# Reading a Nanobody Interface with Ribosomal Protein uS8

The starting design is a 120-residue nanobody that sits against its target, small ribosomal subunit protein uS8, using all three CDR loops and part of its framework.

Target sequence: MNSTGIMVRMNVLADALKSINNAEKRGKRQVLIRPCSKVIVRFLTVMMKHGYIGEFEIIDDHRAGKIVVNLTGRLNKCGVISPRFDLQLKDLEKWQNNLLPSRQFGFIVLTTSAGIMDHEEARRKHTGGKILGFFF

Starting binder sequence: QVQLQESGGGLVQAGGSLRLSCAASGRTDGIKFSAWFRQTPGKEREFVAAIYWSRNVTLYADSVKGRLTISRGNAKNTVSLQMNVLKPDDTAVYYCAAFLEIGHGFFGYWGQGTQVTVSS

This is the structural model for those sequences.
Amino acid sequence: MNSTGIMVRMNVLADALKSINNAEKRGKRQVLIRPCSKVIVRFLTVMMKHGYIGEFEIIDDHRAGKIVVNLTGRLNKCGVISPRFDLQLKDLEKWQNNLLPSRQFGFIVLTTSAGIMDHEEARRKHTGGKILGFFF
Amino acid sequence: QVQLQESGGGLVQAGGSLRLSCAASGRTDGIKFSAWFRQTPGKEREFVAAIYWSRNVTLYADSVKGRLTISRGNAKNTVSLQMNVLKPDDTAVYYCAAFLEIGHGFFGYWGQGTQVTVSS
């Protein structure tokens, strides 16, 4: 396995979240994401649900697709944790304390057997999963 | 940019102990946490334990049932996994990972792994 800096750009979710971070810091009102993937769309859906981004539109260009994301200025940071790894519900609070600025702000995003969801939903559904990323 | 070398694996009888070590070299000043994973053939890598470098906060997978201890090693930029009361189910390749904050994400660099075989 090559561990060069080029490997970090092979993660399409990481690239998408980087574009969003950069656009928010620059005060942009929109950002274009390509390619579109199911993982990206679901991650963005969790962010939108909590009001960290506005609505987004998926554009079918008959290729890998595009997403136009409306930005609210509310997002401080979003990021991926790669590679994913299993996270039990009982360990979730420790990861919250280490990844998020506080217990009350921000969200950990998990991929579970029931889908991609934030840590609050995962706790309510009593399901663990693989940690995917975070936003705050 | 970061290279990791695991050591300490081998063959051990059930009930025995092993101590795995992971030495990091290269640009190690950006490492936020280290972790151990293990993998058996045909399965995904399973999280075992993690340690945050700045505060020594540790986390453990439920599957190791408190038999394993992750710690910072005595040598600079090392992480150890003390493995006690080993069971045949602990047989796997153990990988060390170091997670660095790159841009806005945490990205793991991996070692090549060290084989642990627990015989009954």

Numbering runs sequentially along each chain and follows no antibody scheme. The binder's CDR3 pairs its backbone with target Val80 and Ser82, while CDR1 and CDR2 gather around target Trp95 on a helix. Framework residues rest on target Pro83 and Phe85.

All structures and binding outcomes here are computed predictions, untested by experiment. Each variant is built from, and compared with, the best design so far, called the baseline.

## 1. F99S

Does F99S carry a binding penalty? Yes, a penalty is predicted, and the baseline stays. Phe99 in CDR3 lies against target Ile81 and Phe85, whereas the serine variant cannot be placed reliably. A small polar side chain probably leaves this hydrophobic patch poorly covered.

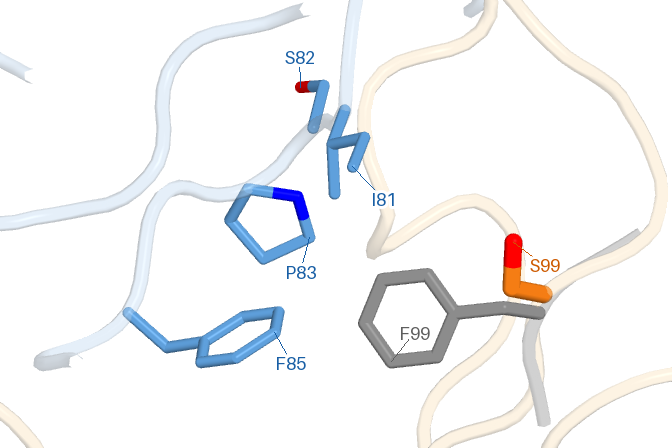
F99S is overlaid on the earlier pose, with the old side chain gray, the new one orange, and target Ile81, Ser82, Pro83 and Phe85 blue. In every panel, a dashed line is a polar contact in that particular model; the discussion ignores those that don't recur across predictions.

## 2. F106W

What impact does F106W have on binding strength? Predicted strength is about the same, so Phe106 stays. This CDR3 residue forms backbone hydrogen bonds with target Val80 and Ser82 and touches Ile81, Leu99 and Phe134. Tryptophan keeps only the Val80 bond and Leu99 contact, and binder Phe99 leaves target Phe85. The larger ring seems tolerated, though the contacts do not explain why these losses cost so little.

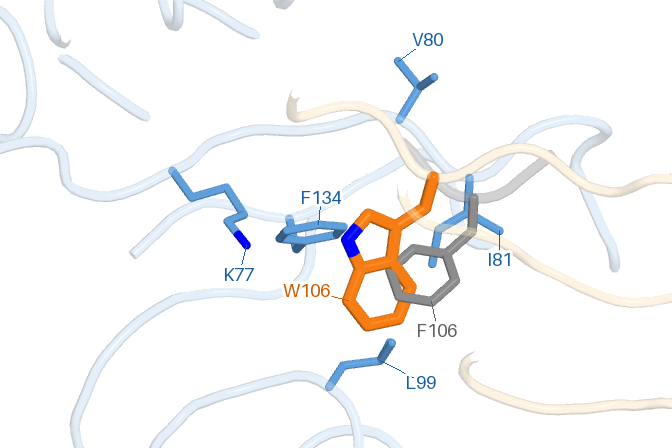
F106W is shown with target Val80, Ile81, Leu99 and Phe134.

## 3. F99N and Y109R

How do F99N and Y109R alter recognition of the target? Predicted recognition worsens, and neither edit is kept. In CDR3, Phe99 covers target Ile81 and Phe85, while Tyr109 has no lasting contact. The variant finds no dependable pose. Trading the ring at 99 for a polar amide is a plausible cause, but the arginine may contribute.

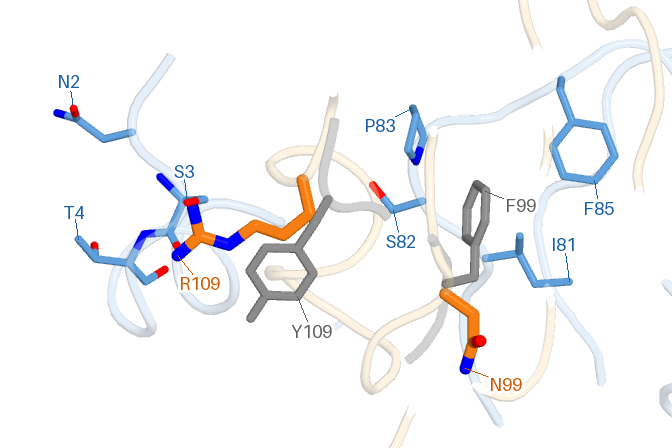
F99N and Y109R are overlaid on the earlier pose near target Ser3, Thr4, Ile81 and Phe85.

## 4. F99Y

Does F99Y improve binding? Yes, predicted binding improves, and this variant becomes the baseline. Tyrosine keeps the contacts with target Ile81 and Phe85, adds Ser82 and Pro83, and hydrogen-bonds to the Pro83 backbone. In this setting, the hydroxyl probably adds a polar anchor without sacrificing the ring.

The pose also shifts. Binder Phe33 reaches target Phe85 and binder Asp62 bonds to target Gln88, while the losses include a salt bridge from binder Glu44 to target Lys130.

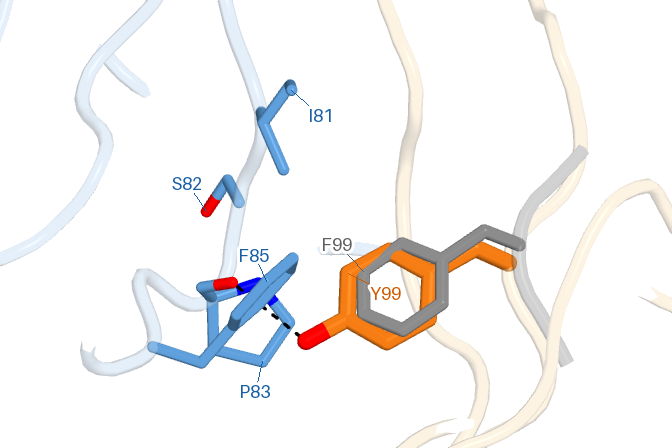
F99Y is shown with target Ile81, Ser82, Pro83 and Phe85.

## 5. F107Y and G108L

Is there any binding penalty from F107Y with G108L? Yes, a large one is predicted, and the pair is dropped. In the baseline's CDR3, Phe107 nestles among target Val8, Ala14, Val80 and Ser82, and Gly108 pairs with the target backbone at Ser82. No reliable placement emerges for the variant. The added hydroxyl or the leucine may disturb this arrangement, but their effects cannot be separated.

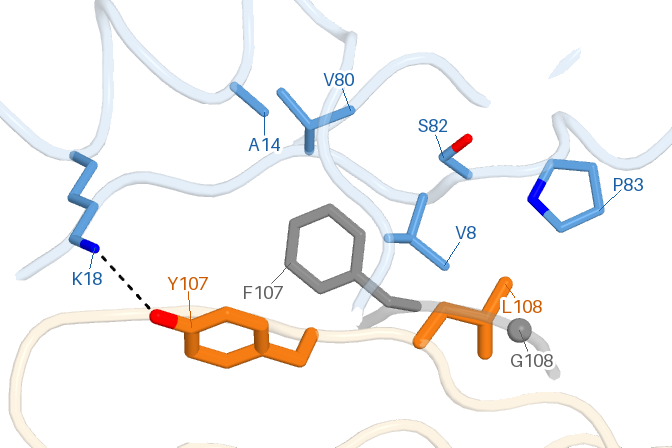
F107Y and G108L are shown with target Val8, Ala14, Val80 and Ser82.

## 6. Y99S and G108K

What do Y99S and G108K do to binding strength? Predicted strength falls sharply, so the baseline stands. The edits remove the binder ring spanning target Ile81 to Phe85 and put a long, charged side chain where glycine bonds to target Ser82. The resulting pose is uncertain. Serine at 99 is already unfavorable alone, so the lysine's share is unclear.

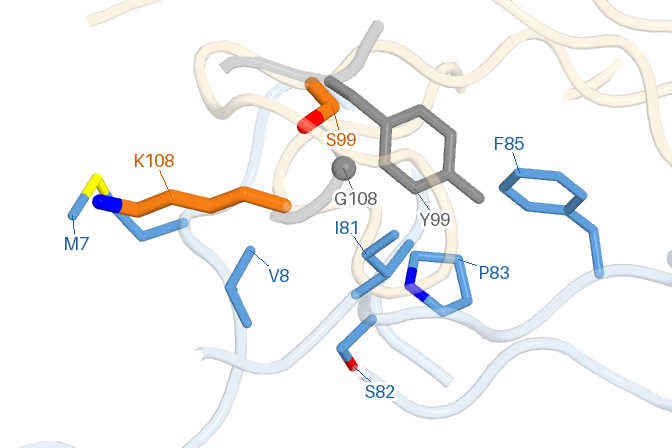
Y99S and G108K are overlaid on the earlier pose near target Ile81, Ser82, Pro83 and Phe85.

## 7. L59I and F106S

How does recognition change with L59I and F106S? It is predicted to become far worse, and both are discarded. Leu59 in CDR2 touches target Phe85, Asp91 and Trp95, while binder Phe106 rests on target Ile81, Leu99 and Phe134. The variant has no trustworthy pose. Losing the aromatic ring is the more drastic chemical change, although isoleucine's different branching could also matter.

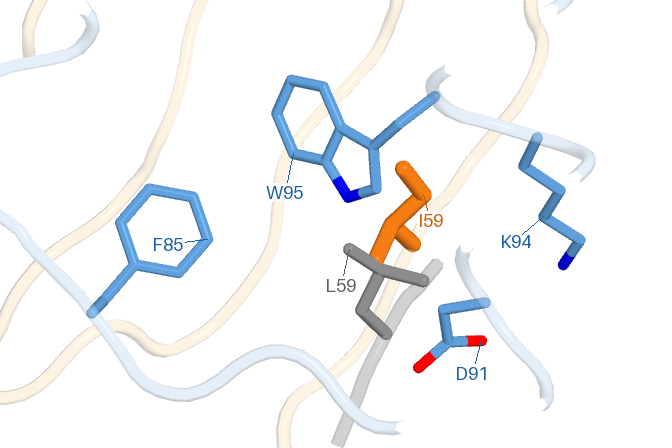
L59I is shown with target Phe85, Asp91, Lys94 and Trp95.

## 8. H104D

Does H104D improve binding? No, the prediction is roughly neutral, and the baseline keeps histidine. His104 in CDR3 contacts target Asn21 and Lys77. Aspartate retains both, adding a hydrogen bond to Asn21 and a salt bridge with target Lys25. An acid suits these basic surroundings, but the cost of stripping water from it may offset the new bonds.

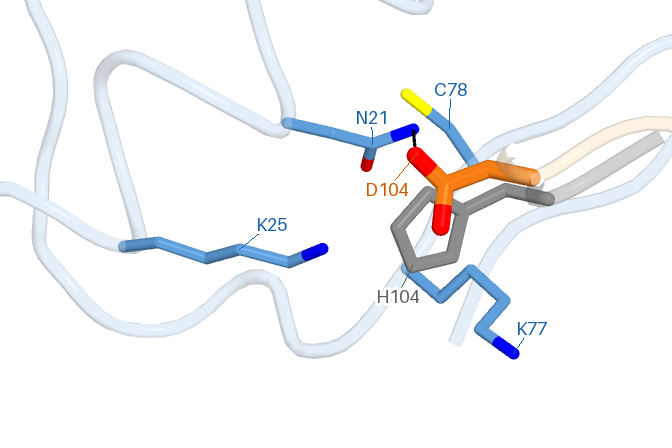
H104D is shown with target Asn21, Lys25 and Lys77.

## 9. R55L

Any binding penalty from R55L? Yes, modelled binding weakens, so Arg55 stays. This CDR2 arginine hydrogen-bonds to target Asn98, while leucine makes no persistent contact. Elsewhere, binder Gly108 and Trp110 gain backbone bonds to target Val8 and Ile6, respectively. Leucine may suit this polar edge poorly, though the lost bond need not be the cause.

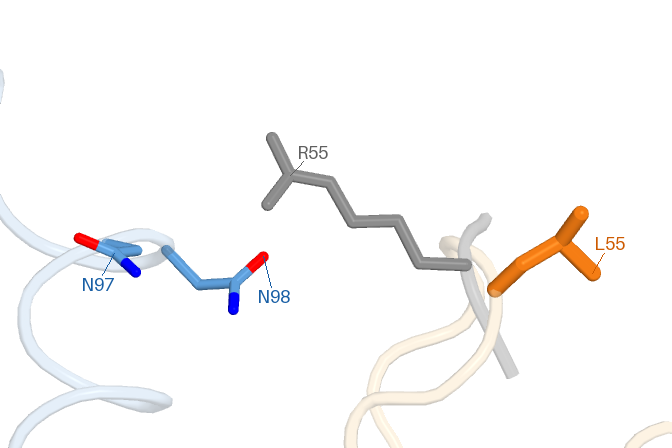
R55L is shown with target Asn97 and Asn98.

## 10. Y52F

What impact does Y52F have on binding strength? Predicted strength increases, and Phe52 joins Tyr99 in the baseline. Either ring at this CDR2 position lies against target Trp95 and Asn98, and binder Leu59 now regains a contact with target Lys94. The tyrosine makes no hydrogen bond to the target, so removing its hydroxyl may make the ring easier to bury.

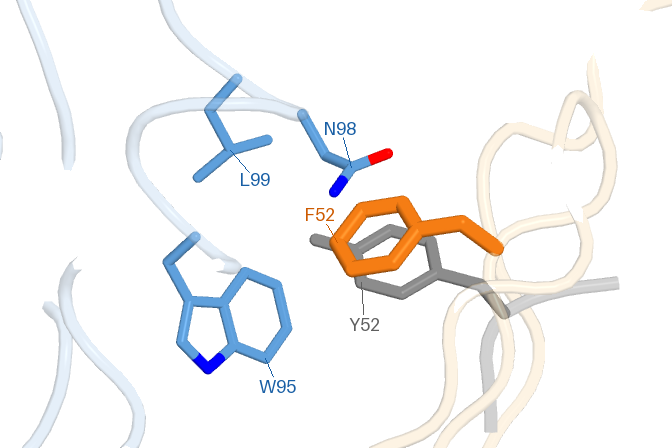
Y52F is shown with target Trp95, Asn98 and Leu99.

## 11. L59R

How does L59R alter recognition? Computed recognition worsens greatly, and leucine is retained. Binder Leu59 fits against target Asp91, Lys94 and Trp95. Arginine reaches target Gln88 and forms a salt bridge with Asp91, but leaves Lys94 and Trp95. The backbone bond from binder Thr58 to target Lys94 also disappears. The new charge pair apparently cannot replace a close fit along the helix.

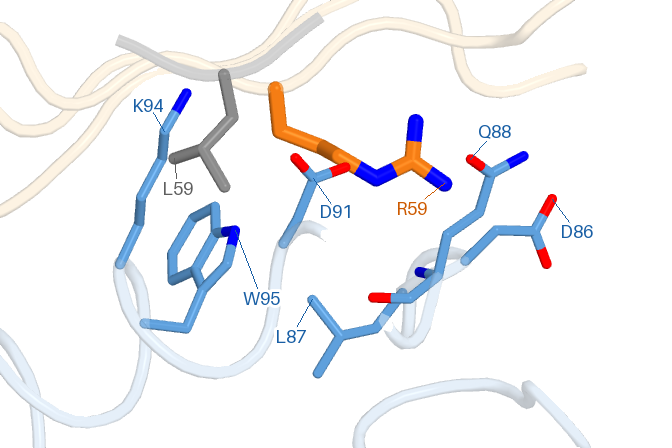
L59R is shown with target Gln88, Asp91, Lys94 and Trp95.

## 12. H104D and G108F

Do H104D and G108F together improve binding? Yes, predicted binding improves, and both enter the baseline. Binder Asp104 gives up histidine's contact with target Lys77, hydrogen-bonds to Asn21 and Asn22, and pairs with Lys25. Binder Phe108 trades glycine's backbone bond to target Ser82 for contact with Ile81, Pro83 and Phe85.

The pose shifts, and binder Tyr99 leaves target Pro83 and Phe85 to bond with the Val80 backbone. Binder Ala35 and Phe37 pick up target Phe85 and Pro83, respectively. Since H104D alone is neutral on an earlier baseline, the new ring probably matters, perhaps in cooperation with the aspartate.

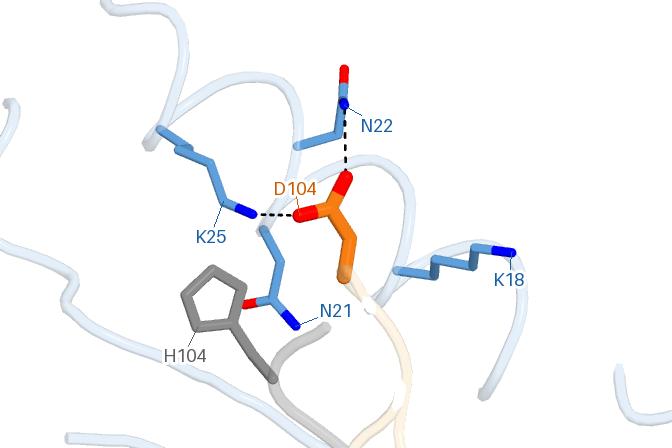
H104D is shown near target Lys18, Asn21, Asn22 and Lys25, with the old binder overlaid on the new pose.

## 13. K32Y and F107Y

Is there a binding penalty from K32Y with F107Y? No, a gain is predicted, and both are carried forward. In CDR1, Lys32 has no stable contact, and its replacement only grazes target Lys77. Binder residue 107 now merely brushes target Lys18 with either ring.

Elsewhere, binder Ala50 meets target Trp95 and binder Asp104 meets target Lys18, while binder Phe33, Ala35 and Phe108 lose target Phe85. These mixed changes neither explain the gain nor assign it to one edit.

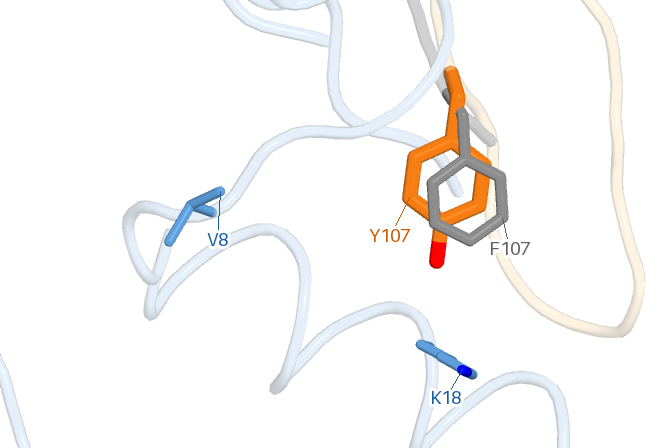
F107Y is shown with target Val8 and Lys18.

## 14. Y107E and Y109T

How do Y107E and Y109T affect binding strength? Predicted strength is essentially unaffected, so the baseline stands. Glutamate at 107 skims target Lys18 just as tyrosine does, and neither residue at 109 holds a contact. Binder Ala50 loses target Trp95. These CDR3 side chains seem peripheral in this pose.

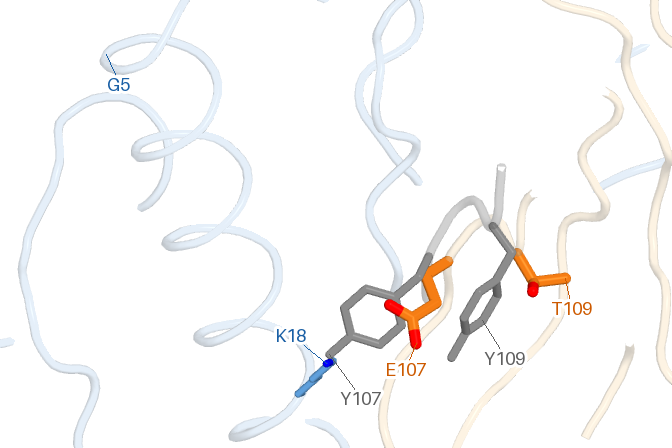
Y107E and Y109T are shown with target Gly5 and Lys18.

## 15. R55P

How does R55P alter recognition? Modelled recognition is about the same, and the edit is not adopted. In this baseline, Arg55 only brushes target Asn97 and Asn98, and proline stays lightly against Asn98. Unlike R55L, this edit has no hydrogen bond to remove, which may account for the difference.

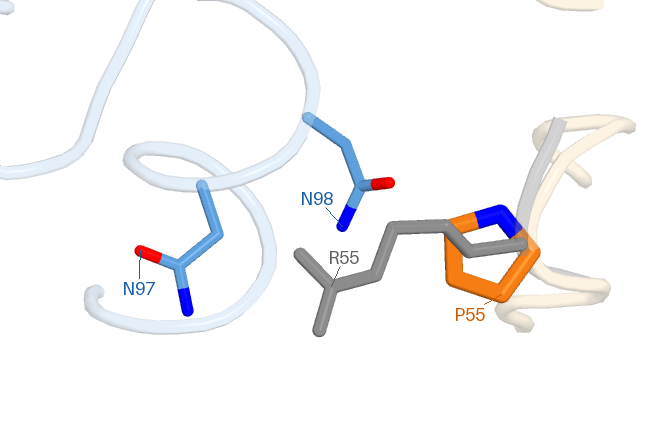
R55P is shown with target Asn97 and Asn98.

## 16. F33Y and F106Y

Do F33Y and F106Y improve binding? No, predicted binding becomes far worse, and both phenylalanines stay. Phe33 in CDR1 leans on target Trp95, and binder Phe106 now lies across target Lys77, Cys78, Gly79 and Phe134. The variant cannot be positioned with confidence. Burying an unpaired hydroxyl at either site could be responsible.

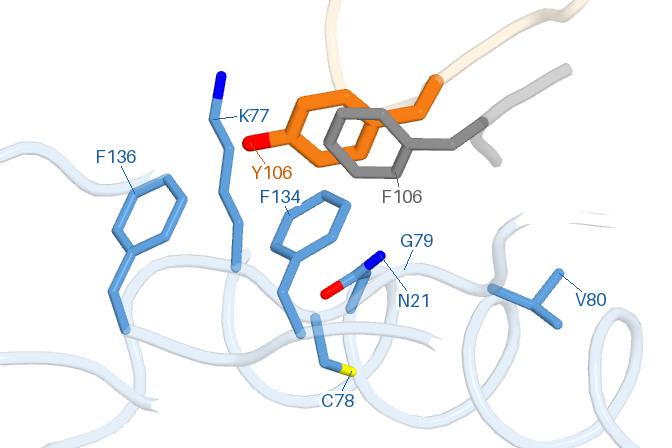
F106Y is overlaid on the earlier pose near target Lys77, Cys78, Gly79 and Phe134.

## 17. Y99F

Any binding penalty from Y99F? None is predicted, and no bonus either, so Tyr99 stays. Phenylalanine loses the hydrogen bond to the target's Val80 backbone but still contacts Ile81 and Phe134. The ring appears to do most of the work here, although the hydroxyl helps in the earlier pose.

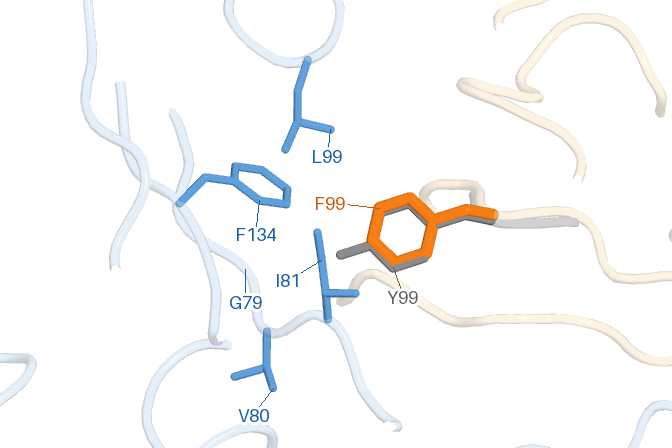
Y99F is shown with target Val80, Ile81 and Phe134.

## 18. Y99A and F108L

What impact do Y99A and F108L have on binding strength? Predicted strength drops steeply, and neither is kept. Both original rings press on target Ile81, with binder Tyr99 also reaching target Phe134 and binder Phe108 covering target Ser82 and Pro83. Without them, no convincing pose emerges. The smaller side chains probably underfill this patch, though neither edit is tested alone.

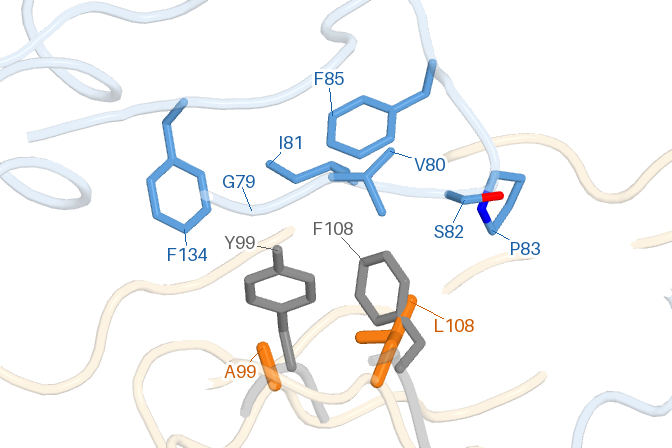
Y99A and F108L are overlaid on the earlier pose near target Ile81, Ser82, Pro83 and Phe134.

## What uS8 wants from a binder

The best design is variant 13, which carries K32Y, Y52F, F99Y, H104D, F107Y and G108F. It is predicted to bind far better than the start, with a confidently modelled interface.

Final binder sequence: QVQLQESGGGLVQAGGSLRLSCAASGRTDGIYFSAWFRQTPGKEREFVAAIFWSRNVTLYADSVKGRLTISRGNAKNTVSLQMNVLKPDDTAVYYCAAYLEIGDGFYFYWGQGTQVTVSS

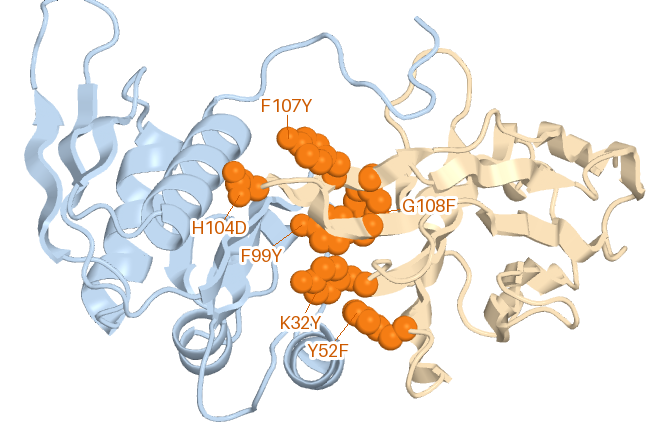
The final complex shows the target in pale blue and the binder in pale orange, with side chains that differ from the start as orange spheres.

The predictions favor aromatic rings at binder positions 99, 106 and 108, covering the target from Lys77 to Pro83 along with Phe134. Position 99 accepts tyrosine or phenylalanine in the final pose, and phenylalanine suits the other two. Framework Phe37, Phe47 and Trp110 extend this cover over target Pro83 and Phe85.

Around target Trp95, they favor a nonpolar cluster of binder Phe33, Ala50, Phe52 and Leu59. Acids complement the target's lysines, with binder Asp62, Glu101 and Asp104 pairing with Lys90, Lys77 and Lys25, respectively, though an added salt bridge alone guarantees no gain. Binder positions 55, 107 and 109 appear more tolerant in the final pose.

The predictions argue against small side chains at binder position 99, arginine at 59, leucine at 55, and tyrosines at 33 and 106 together. Because contacts move with the pose, each preference needs rechecking whenever the binder shifts.